The target is a bacterial HNH domain-containing protein.

Target sequence: MPCQLCQRPVDDLTEHHLVPRQHTRRRQLPTSETVLLCRPCHKQIHTLFDNHTLARDLNTLEQLQAEPKLQTFVAWVRKQQPHKRVRSYR

Starting nanobody, with residues numbered sequentially along the chain: QVQLQESGGGLVQPGGSLRLSCAASGRTLSGPYLSWFRQAPGKEREFVAVAGRFSGSLFYADSVQGRFTVSRDDAKNTVYLQMNSLKPEDTAVYYCAIIVVRDDGRLQIYWGQGTQVTVSA

Backbone model:
């Protein structure tokens, strides 16, 4: 199963809630849909955007895929080998 | 104990359509990710499509984007793959899979037996 953001075939995918759980629980809403992301992509999303921004503006896979800062990161991370550790940055 | 059985494969001409079905027993399909993979002779198994846990997040391999549609019917405990505009390079054994995120965060994948799709020019 490839990462749903960068499409690299990696062994260790993590589950990202499209609307952060803290946001939905505070408002007594159901748990949101999820996507499977590699650790670098998952960490980069939370490095760049707070939970409020994710819930408001980046709550679909399509919105994440279209986000310019994430597209820049994905272009870079796709050049790395799947098992290489990558750093998150602003 | 989950068992998955694909059906709907067959021989089709280029440009044709097929609809694959995958029936599950021993587990409901609500909750896990529902996915399709394929394997052509001499190649590694490759990802085709996945429906998220609530079917709101659909994701496709670039090679099938816009031609294939994954869906689920939780009442029938069945996942589907609608394949349109088929090409000879789509010839493969198609596997459905369910992907469960375990409590420890690891992925557990349960595979179907496969169904042959042949697109003959």
């Amino acid at each position: 199963m490839p990462c749903q953001l960068c499409q690299r075939p990696v062994d260790d995918l993590t589950e990202h809630h499209l609307v952060p759980r803290q946001h939905t629980r505070r408002r007594q809403l159901p748990t949101s849909e999820t996507v499977l992301l590699c650790r670098p992509c998952h960490k980069q999303i939370h490095t760049l955007f707070d939970n409020h921004t994710l819930a408001r503006d980046l709550n679909t896979l399509e919105q994440l895929q279209a986000e310019p800062k994430l597209q820049t990161f994905v272009a870079w991370v796709r050049k790395q080998q799947p098992h290489k550790r990558v750093r998150s940055y602003r | 104990q989950v068992q998955l059985q694909e059906s709907g494969g067959g021989l089709v001409q280029p440009g044709g359509s097929l609809r694959l079905s995958c029936a599950a027993s021993g587990r409901t399909l609500s909750g896990p990710y529902l996915s399709w993979f394929r394997q052509a002779p001499g190649k590694e198994r490759e990802f085709v499509a996945v429906a998220g846990r609530f079917s709101g997040s659909l994701f496709y391999a670039d090679s099938v984007q816009g031609r294939f549609t994954v869906s689920r019917d939780d009442a029938k405990n069945t996942v589907y793959l609608q394949m349109n505009s088929l090409k000879p390079e789509d010839t493969a054994v198609y596997y459905c899979a369910i992907i469960v995120v375990r409590d420890d965060g690891r992925l557990q994948i349960y595979w179907g037996q496969g169904t042959q799709v042949t697109v003959s020019a």

All structures and binding outcomes here are computed predictions, not measurements.

The first step swaps the binder's Gly52 to Asn and Phe59 to His, both in CDR2. Gly52 only grazes the target's Glu33, while Phe59 rests against its Gln4, Gln7 and Leu61. Compared with the starting design, the variant ranks far lower for predicted binding and is set aside. No reliable pose emerges, and either swap could be responsible.

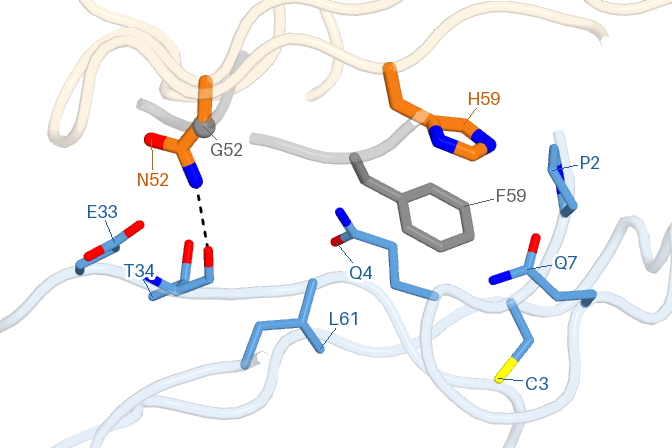
Phe59 to His and Gly52 to Asn near the target's Gln4, Gln7, Glu33 and Leu61, with old side chains gray, new ones orange and target residues blue. Dashes in these pictures mark polar contacts in a single prediction; the description keeps to bonds found in a majority of the models.

The next step swaps Arg53 to Lys and Phe54 to Leu. Arg53 forms a salt bridge with the target's Glu15, Phe54 lies against its Ser32 and Glu33, and both backbones hydrogen-bond to that Glu33. Predicted affinity improves, and the variant becomes the parent sequence for further swaps. Lys53 preserves the positive charge and salt bridge, and both backbone bonds remain. Leu54 no longer touches the target's Ser32, and the binder's Tyr33 loses a bond to the target's Val35 backbone, so the contacts do not explain the gain.

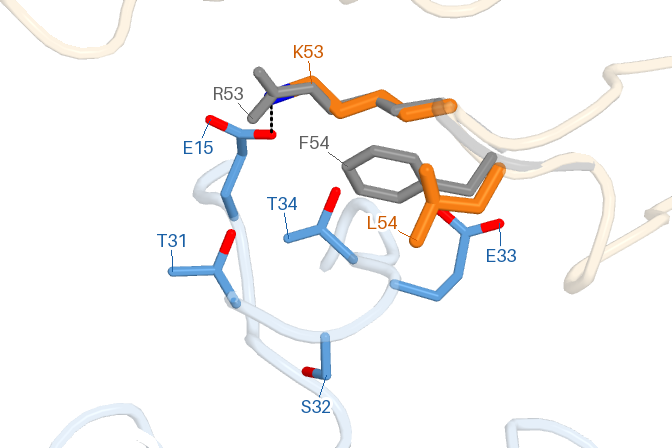
Phe54 to Leu and Arg53 to Lys beside the target's Glu15, Ser32 and Glu33.

Further along CDR2 come Ser55 to Gly and Ser57 to Thr. The Ser55 backbone bonds to the target's Glu33, and Ser57 leans on the same residue. The pair is predicted to be beneficial and is carried forward. Gly55 makes little contact, but Thr57 bonds to the target's Glu33 through both backbone and side chain and reaches its Leu61. Threonine keeps a hydroxyl while adding a methyl group, which may suit these mixed polar and nonpolar neighbors, although glycine's flexibility could also contribute.

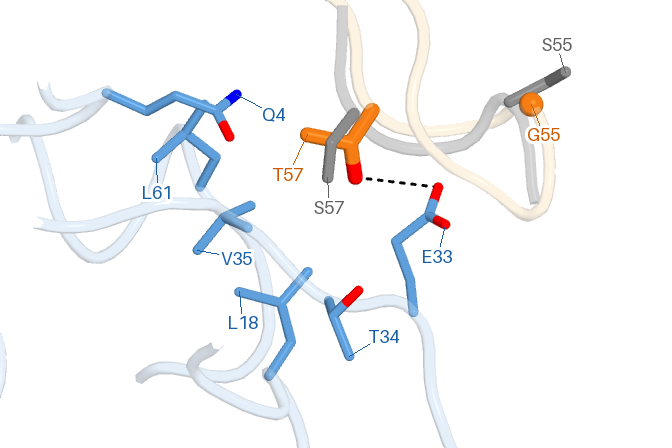
Ser57 to Thr and Ser55 to Gly with the target's Glu33 and Leu61.

This step swaps Gly52 to Lys, next to the target's Glu33, and Phe59 to Thr, against its Gln4, Gln7 and Leu61. The variant is expected to bind far less tightly than the parent sequence and is dropped. It has no dependable pose. A long lysine may crowd the interface, or threonine may be too small to replace the ring.

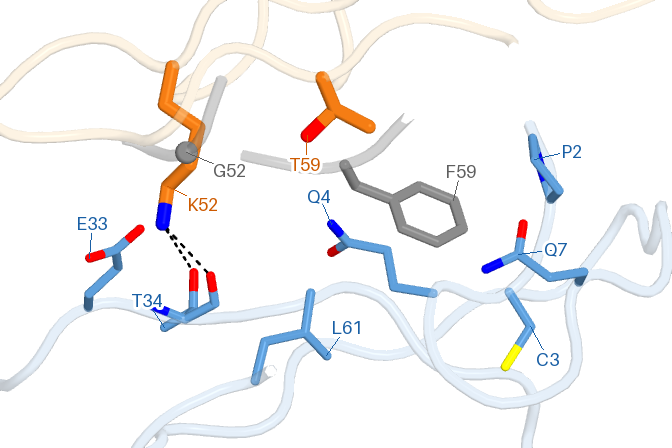
Phe59 to Thr and Gly52 to Lys near the target's Gln4, Gln7, Glu33 and Leu61.

A single swap follows, Leu54 to Ile, where leucine contacts the target's Glu33 and bonds to it through the backbone. The model estimates essentially no change in binding, so Leu54 stays. Isoleucine keeps both interactions and also touches the target's Ser32. The backbone bond is available to either isomer, which may be why branching matters little.

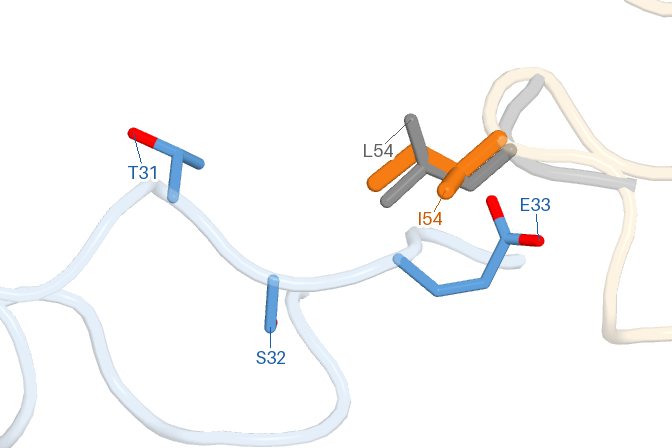
Leu54 to Ile beside the target's Thr31, Ser32 and Glu33.

Next come Tyr33 to Leu in CDR1, Gly55 to Ser in CDR2 and Ile99 to Val in CDR3. The binder's Tyr33 hydrogen-bonds to the target's Glu15 and Thr34 and lies against its Thr34 and Leu36. Gly55 brushes the target's Glu33, and Ile99 contacts its Met1. Predicted affinity declines steeply from the parent sequence, which is retained. The variant cannot be placed reliably. Earlier designs accommodate Ser55, so suspicion falls on the lost tyrosine hydroxyl and ring or the shorter side chain at 99.

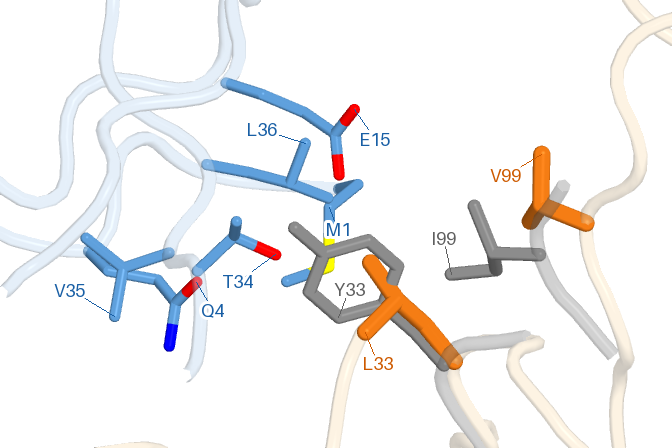
Tyr33 to Leu and Ile99 to Val with the target's Met1, Glu15, Thr34 and Leu36.

The next step swaps Lys53 to Gly and Phe59 to Tyr. Lys53 pairs with the target's Glu15 and bonds through its backbone to the target's Glu33, while Phe59 meets the target's Gln4, Gln7 and Leu61. Against the parent sequence, the variant ranks much lower for computed binding and is discarded. Its pose is uncertain. Glycine cannot form the salt bridge, a plausible cost, but tyrosine's added hydroxyl may also fit poorly.

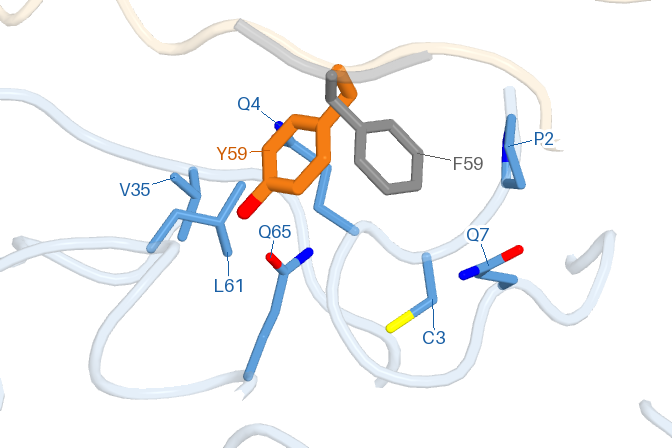
Phe59 to Tyr among the target's Gln4, Gln7, Leu61 and Gln65.

Two aromatic residues change together in Tyr33 to Ser and Phe59 to Gln. The tyrosine engages the target's Glu15, Thr34 and Leu36, and the phenylalanine its Gln4, Gln7 and Leu61. Predicted affinity worsens greatly, and neither swap is kept. No convincing complex forms in the model. Both replacements can hydrogen-bond, but probably cannot supply the broad packing surface of a ring.

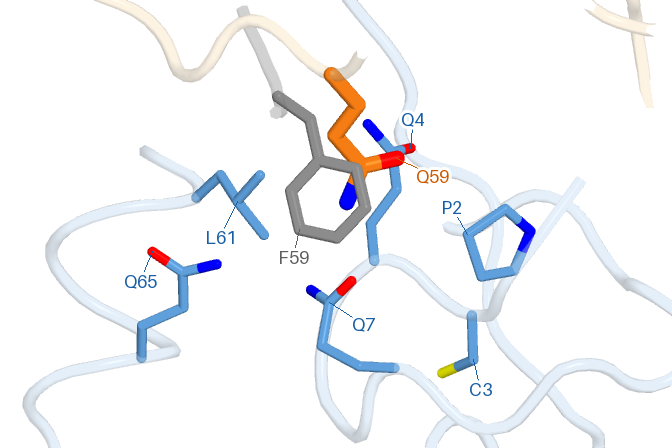
Phe59 to Gln among the target's Pro2, Gln4, Gln7 and Leu61.

Gly52 to Asn is now tried alone, at a position that only skims the target's Glu33. The prediction is favorable, and Asn52 joins the parent sequence. Asparagine hydrogen-bonds to the target's Gln4 and Thr34 backbone. These bonds apparently outweigh the packing lost between the binder's Tyr33 and the target's Thr34, and between the binder's Leu107 and the target's Leu36. This points to His59 as the difficulty in the first step, although the surrounding loop has since changed.

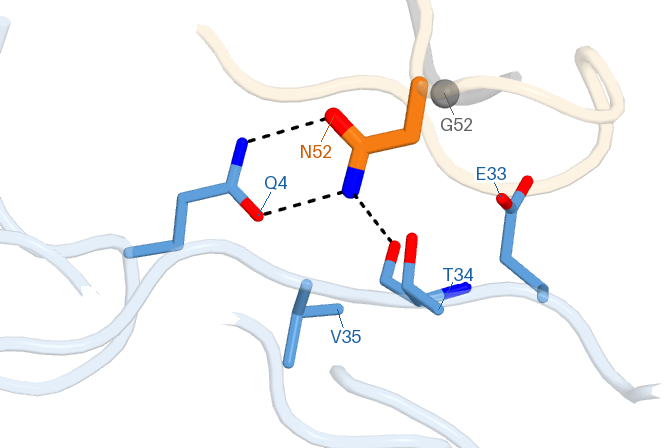
Gly52 to Asn with the target's Gln4, Glu33, Thr34 and Val35.

The following swap is Gly56 to Leu, where the glycine backbone bonds to the target's Glu33. The variant is expected to bind about as tightly as the parent sequence, which keeps Gly56. Leucine preserves the bond and adds packing against the same glutamate. There seems to be room for a side chain here, but little reward for it.

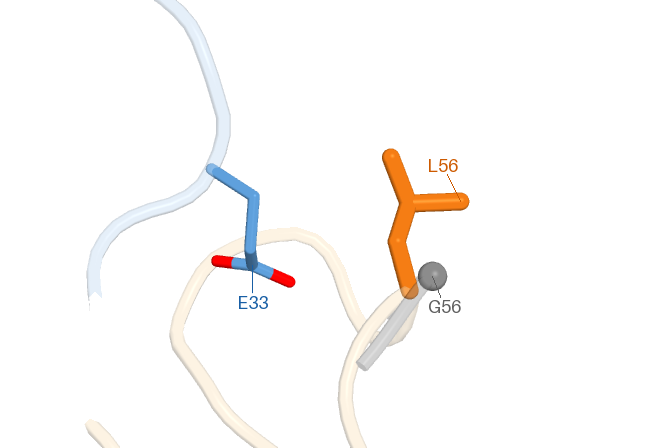
Gly56 to Leu beside the target's Glu33.

This step combines Tyr33 to Ser, Ile99 to Leu and Leu107 to Ile. Tyr33 bonds to the target's Glu15 and Thr34 and presses on its Glu15 and Leu36. Ile99 touches the target's Met1, and Leu107 its Leu13. The model estimates sharply diminished binding, and the parent sequence stands. There is no trustworthy pose to inspect. Serine's hydroxyl has far less reach than tyrosine's, making it the likeliest cause, though the two isomer swaps could also disturb packing.

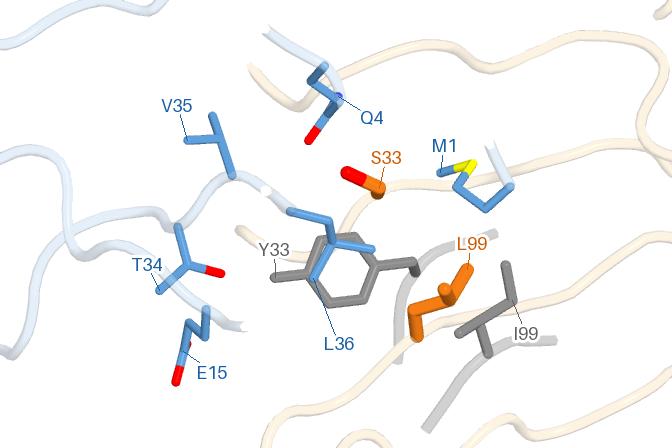
Tyr33 to Ser and Ile99 to Leu with the target's Met1, Glu15, Thr34 and Leu36.

Next are Tyr33 to Arg, Phe59 to Met and Ile99 to Gln. Tyr33 engages the target's Glu15, Thr34 and Leu36, Phe59 now contacts only its Gln4 and Gln7, and Ile99 meets its Met1. Computed affinity falls far below that of the parent sequence, so all three swaps are dropped. No binding mode is well defined. Arginine could in principle pair with the target's Glu15, but trading two rings and a branched hydrocarbon for flexible chains probably sacrifices shape complementarity.

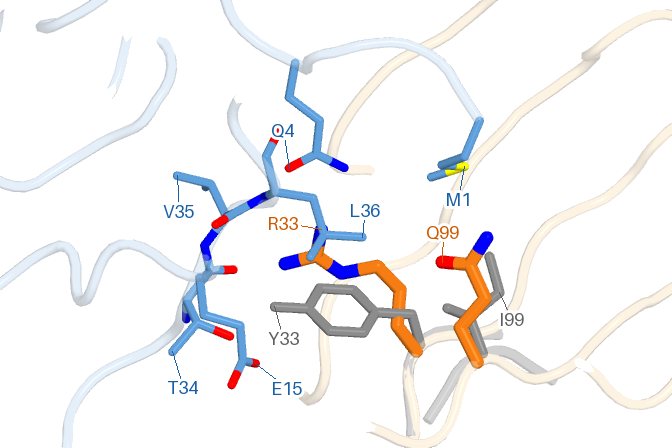
Tyr33 to Arg and Ile99 to Gln with the target's Met1, Glu15, Thr34 and Leu36.

Tyr33 to Leu is then paired with Thr57 to Lys. The tyrosine again contacts the target's Glu15, Thr34 and Leu36, while Thr57 sits against its Glu33 and Leu61, with a backbone bond to the glutamate. The variant ranks far below the parent sequence for predicted binding and is not kept. It lacks a credible pose. Leucine cannot reproduce the tyrosine's side-chain hydrogen bonds, and lysine may be too long for position 57 despite the nearby negative charge.

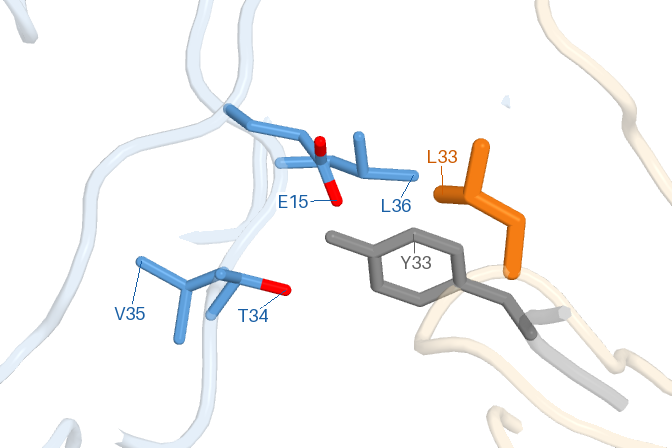
Tyr33 to Leu with the target's Glu15, Thr34, Val35 and Leu36.

The next swap, Asp104 to Gly, changes a CDR3 residue with no persistent target contact. Predicted affinity is maintained, and the parent sequence keeps Asp104. The glycine backbone forms a hydrogen bond to the target's Arg39. A peripheral bond from a more flexible loop may simply be worth little.

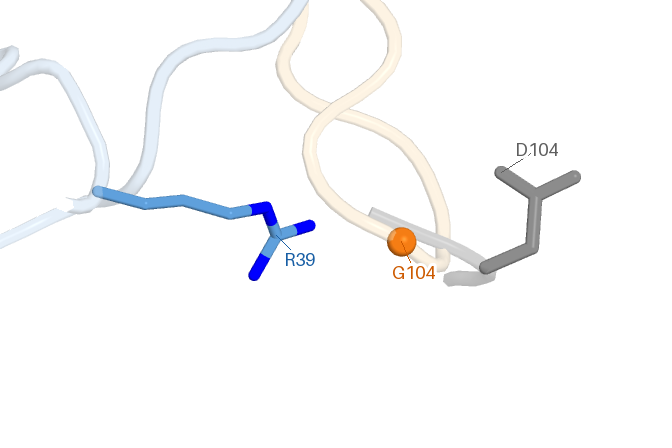
Asp104 to Gly near the target's Arg39.

Also in CDR3, Ile99 to Asn accompanies Val101 to His. Ile99 lies against the target's Met1, and Val101 against its Glu15. The predicted effect is strongly detrimental, and both swaps are set aside. The pose is unresolved. Asparagine is probably a poor partner for the nonpolar methionine, and histidine may crowd the glutamate, but their effects cannot be separated.

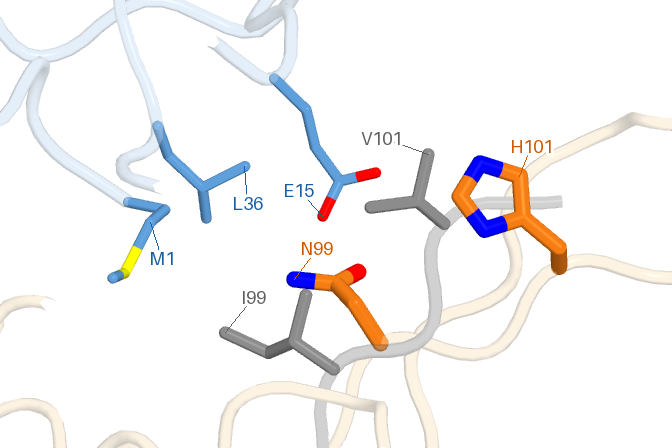
Ile99 to Asn and Val101 to His with the target's Met1, Glu15 and Leu36.

Another step combines Gly56 to Leu, Asp103 to Pro and Ile109 to Tyr. Gly56 has its backbone bond to the target's Glu33, while neither CDR3 residue makes lasting contact. The variant is expected to bind more tightly and becomes the parent sequence. Tyr109 hydrogen-bonds to the backbone of the target's Met1, Leu56 keeps its bond and adds packing on the target's Glu33, and the binder's Leu107 regains the target's Leu36. Since Leu56 alone is neutral, the gain probably involves CDR3, through tyrosine's reach or loop stiffening by Pro103, which itself has no stable contact.

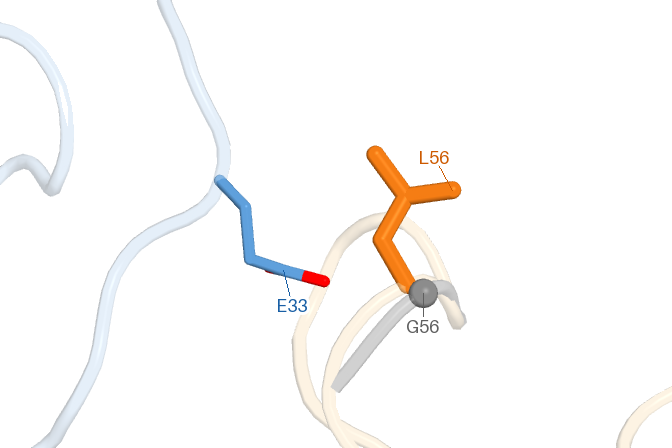
Gly56 to Leu against the target's Glu33.

Back in CDR2, the swaps are Asn52 to Ser and Thr57 to Phe. Asn52 bonds to the target's Gln4 and Thr34 backbone, and Thr57 contacts its Glu33 and Leu61, with a backbone bond to the glutamate. Predicted affinity shows a large decline from the parent sequence, and the variant is dropped. Ser52 bonds to and touches the target's Glu33 instead of asparagine's two partners. Phe57 keeps the packing but loses the backbone bond. The lost bonds likely account for the decline, though neither swap is tested alone.

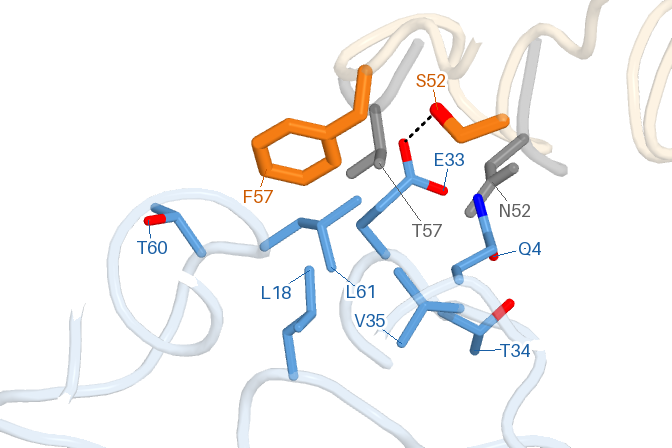
Thr57 to Phe and Asn52 to Ser with the target's Gln4, Glu33, Thr34 and Leu61.

The best design overall carries Asn52, Lys53, Leu54, Gly55, Leu56, Thr57, Pro103 and Tyr109. It has a confidently modelled interface and is predicted to bind far better than the starting nanobody.

Final sequence: QVQLQESGGGLVQPGGSLRLSCAASGRTLSGPYLSWFRQAPGKEREFVAVANKLGLTLFYADSVQGRFTVSRDDAKNTVYLQMNSLKPEDTAVYYCAIIVVRPDGRLQYYWGQGTQVTVSA

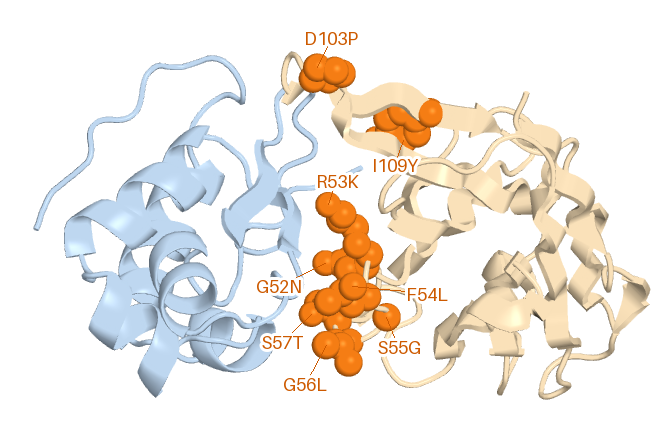
The final complex, with the target pale blue, the binder pale orange and side chains that differ from the start as orange spheres.

The predictions favor a binder whose CDR2 backbone, from 53 to 57, hydrogen-bonds to the target's Glu33. Side chains have some latitude at 54, where Leu or Ile serves, and at 56, where Gly or Leu does. Asn52 is the one gain isolated by a single swap, linking the target's Gln4 and Thr34. A positive residue at 53 pairs with the target's Glu15, and a compact Thr57 reaches its Leu61.

The target's Met1 is met by the binder's nonpolar Phe37, Phe47, Val50 and Ile99, with Tyr109 bonding to its backbone. The binder's Tyr33 offers a hydroxyl to the target's Glu15 and Thr34 and a ring to its Leu36. Phe59 covers the target's Gln4 and Gln7, Val101 touches its Glu15, and Leu107 contacts its Leu13 and Leu36.

The predictions argue against replacing the binder's Tyr33, Phe59 or Ile99, since every variant that does so loses its modelled pose, although each also carries other swaps. With the same caveat, they disfavor removing the charge at 53, Lys or Ser at 52, and large side chains at 57 or 101.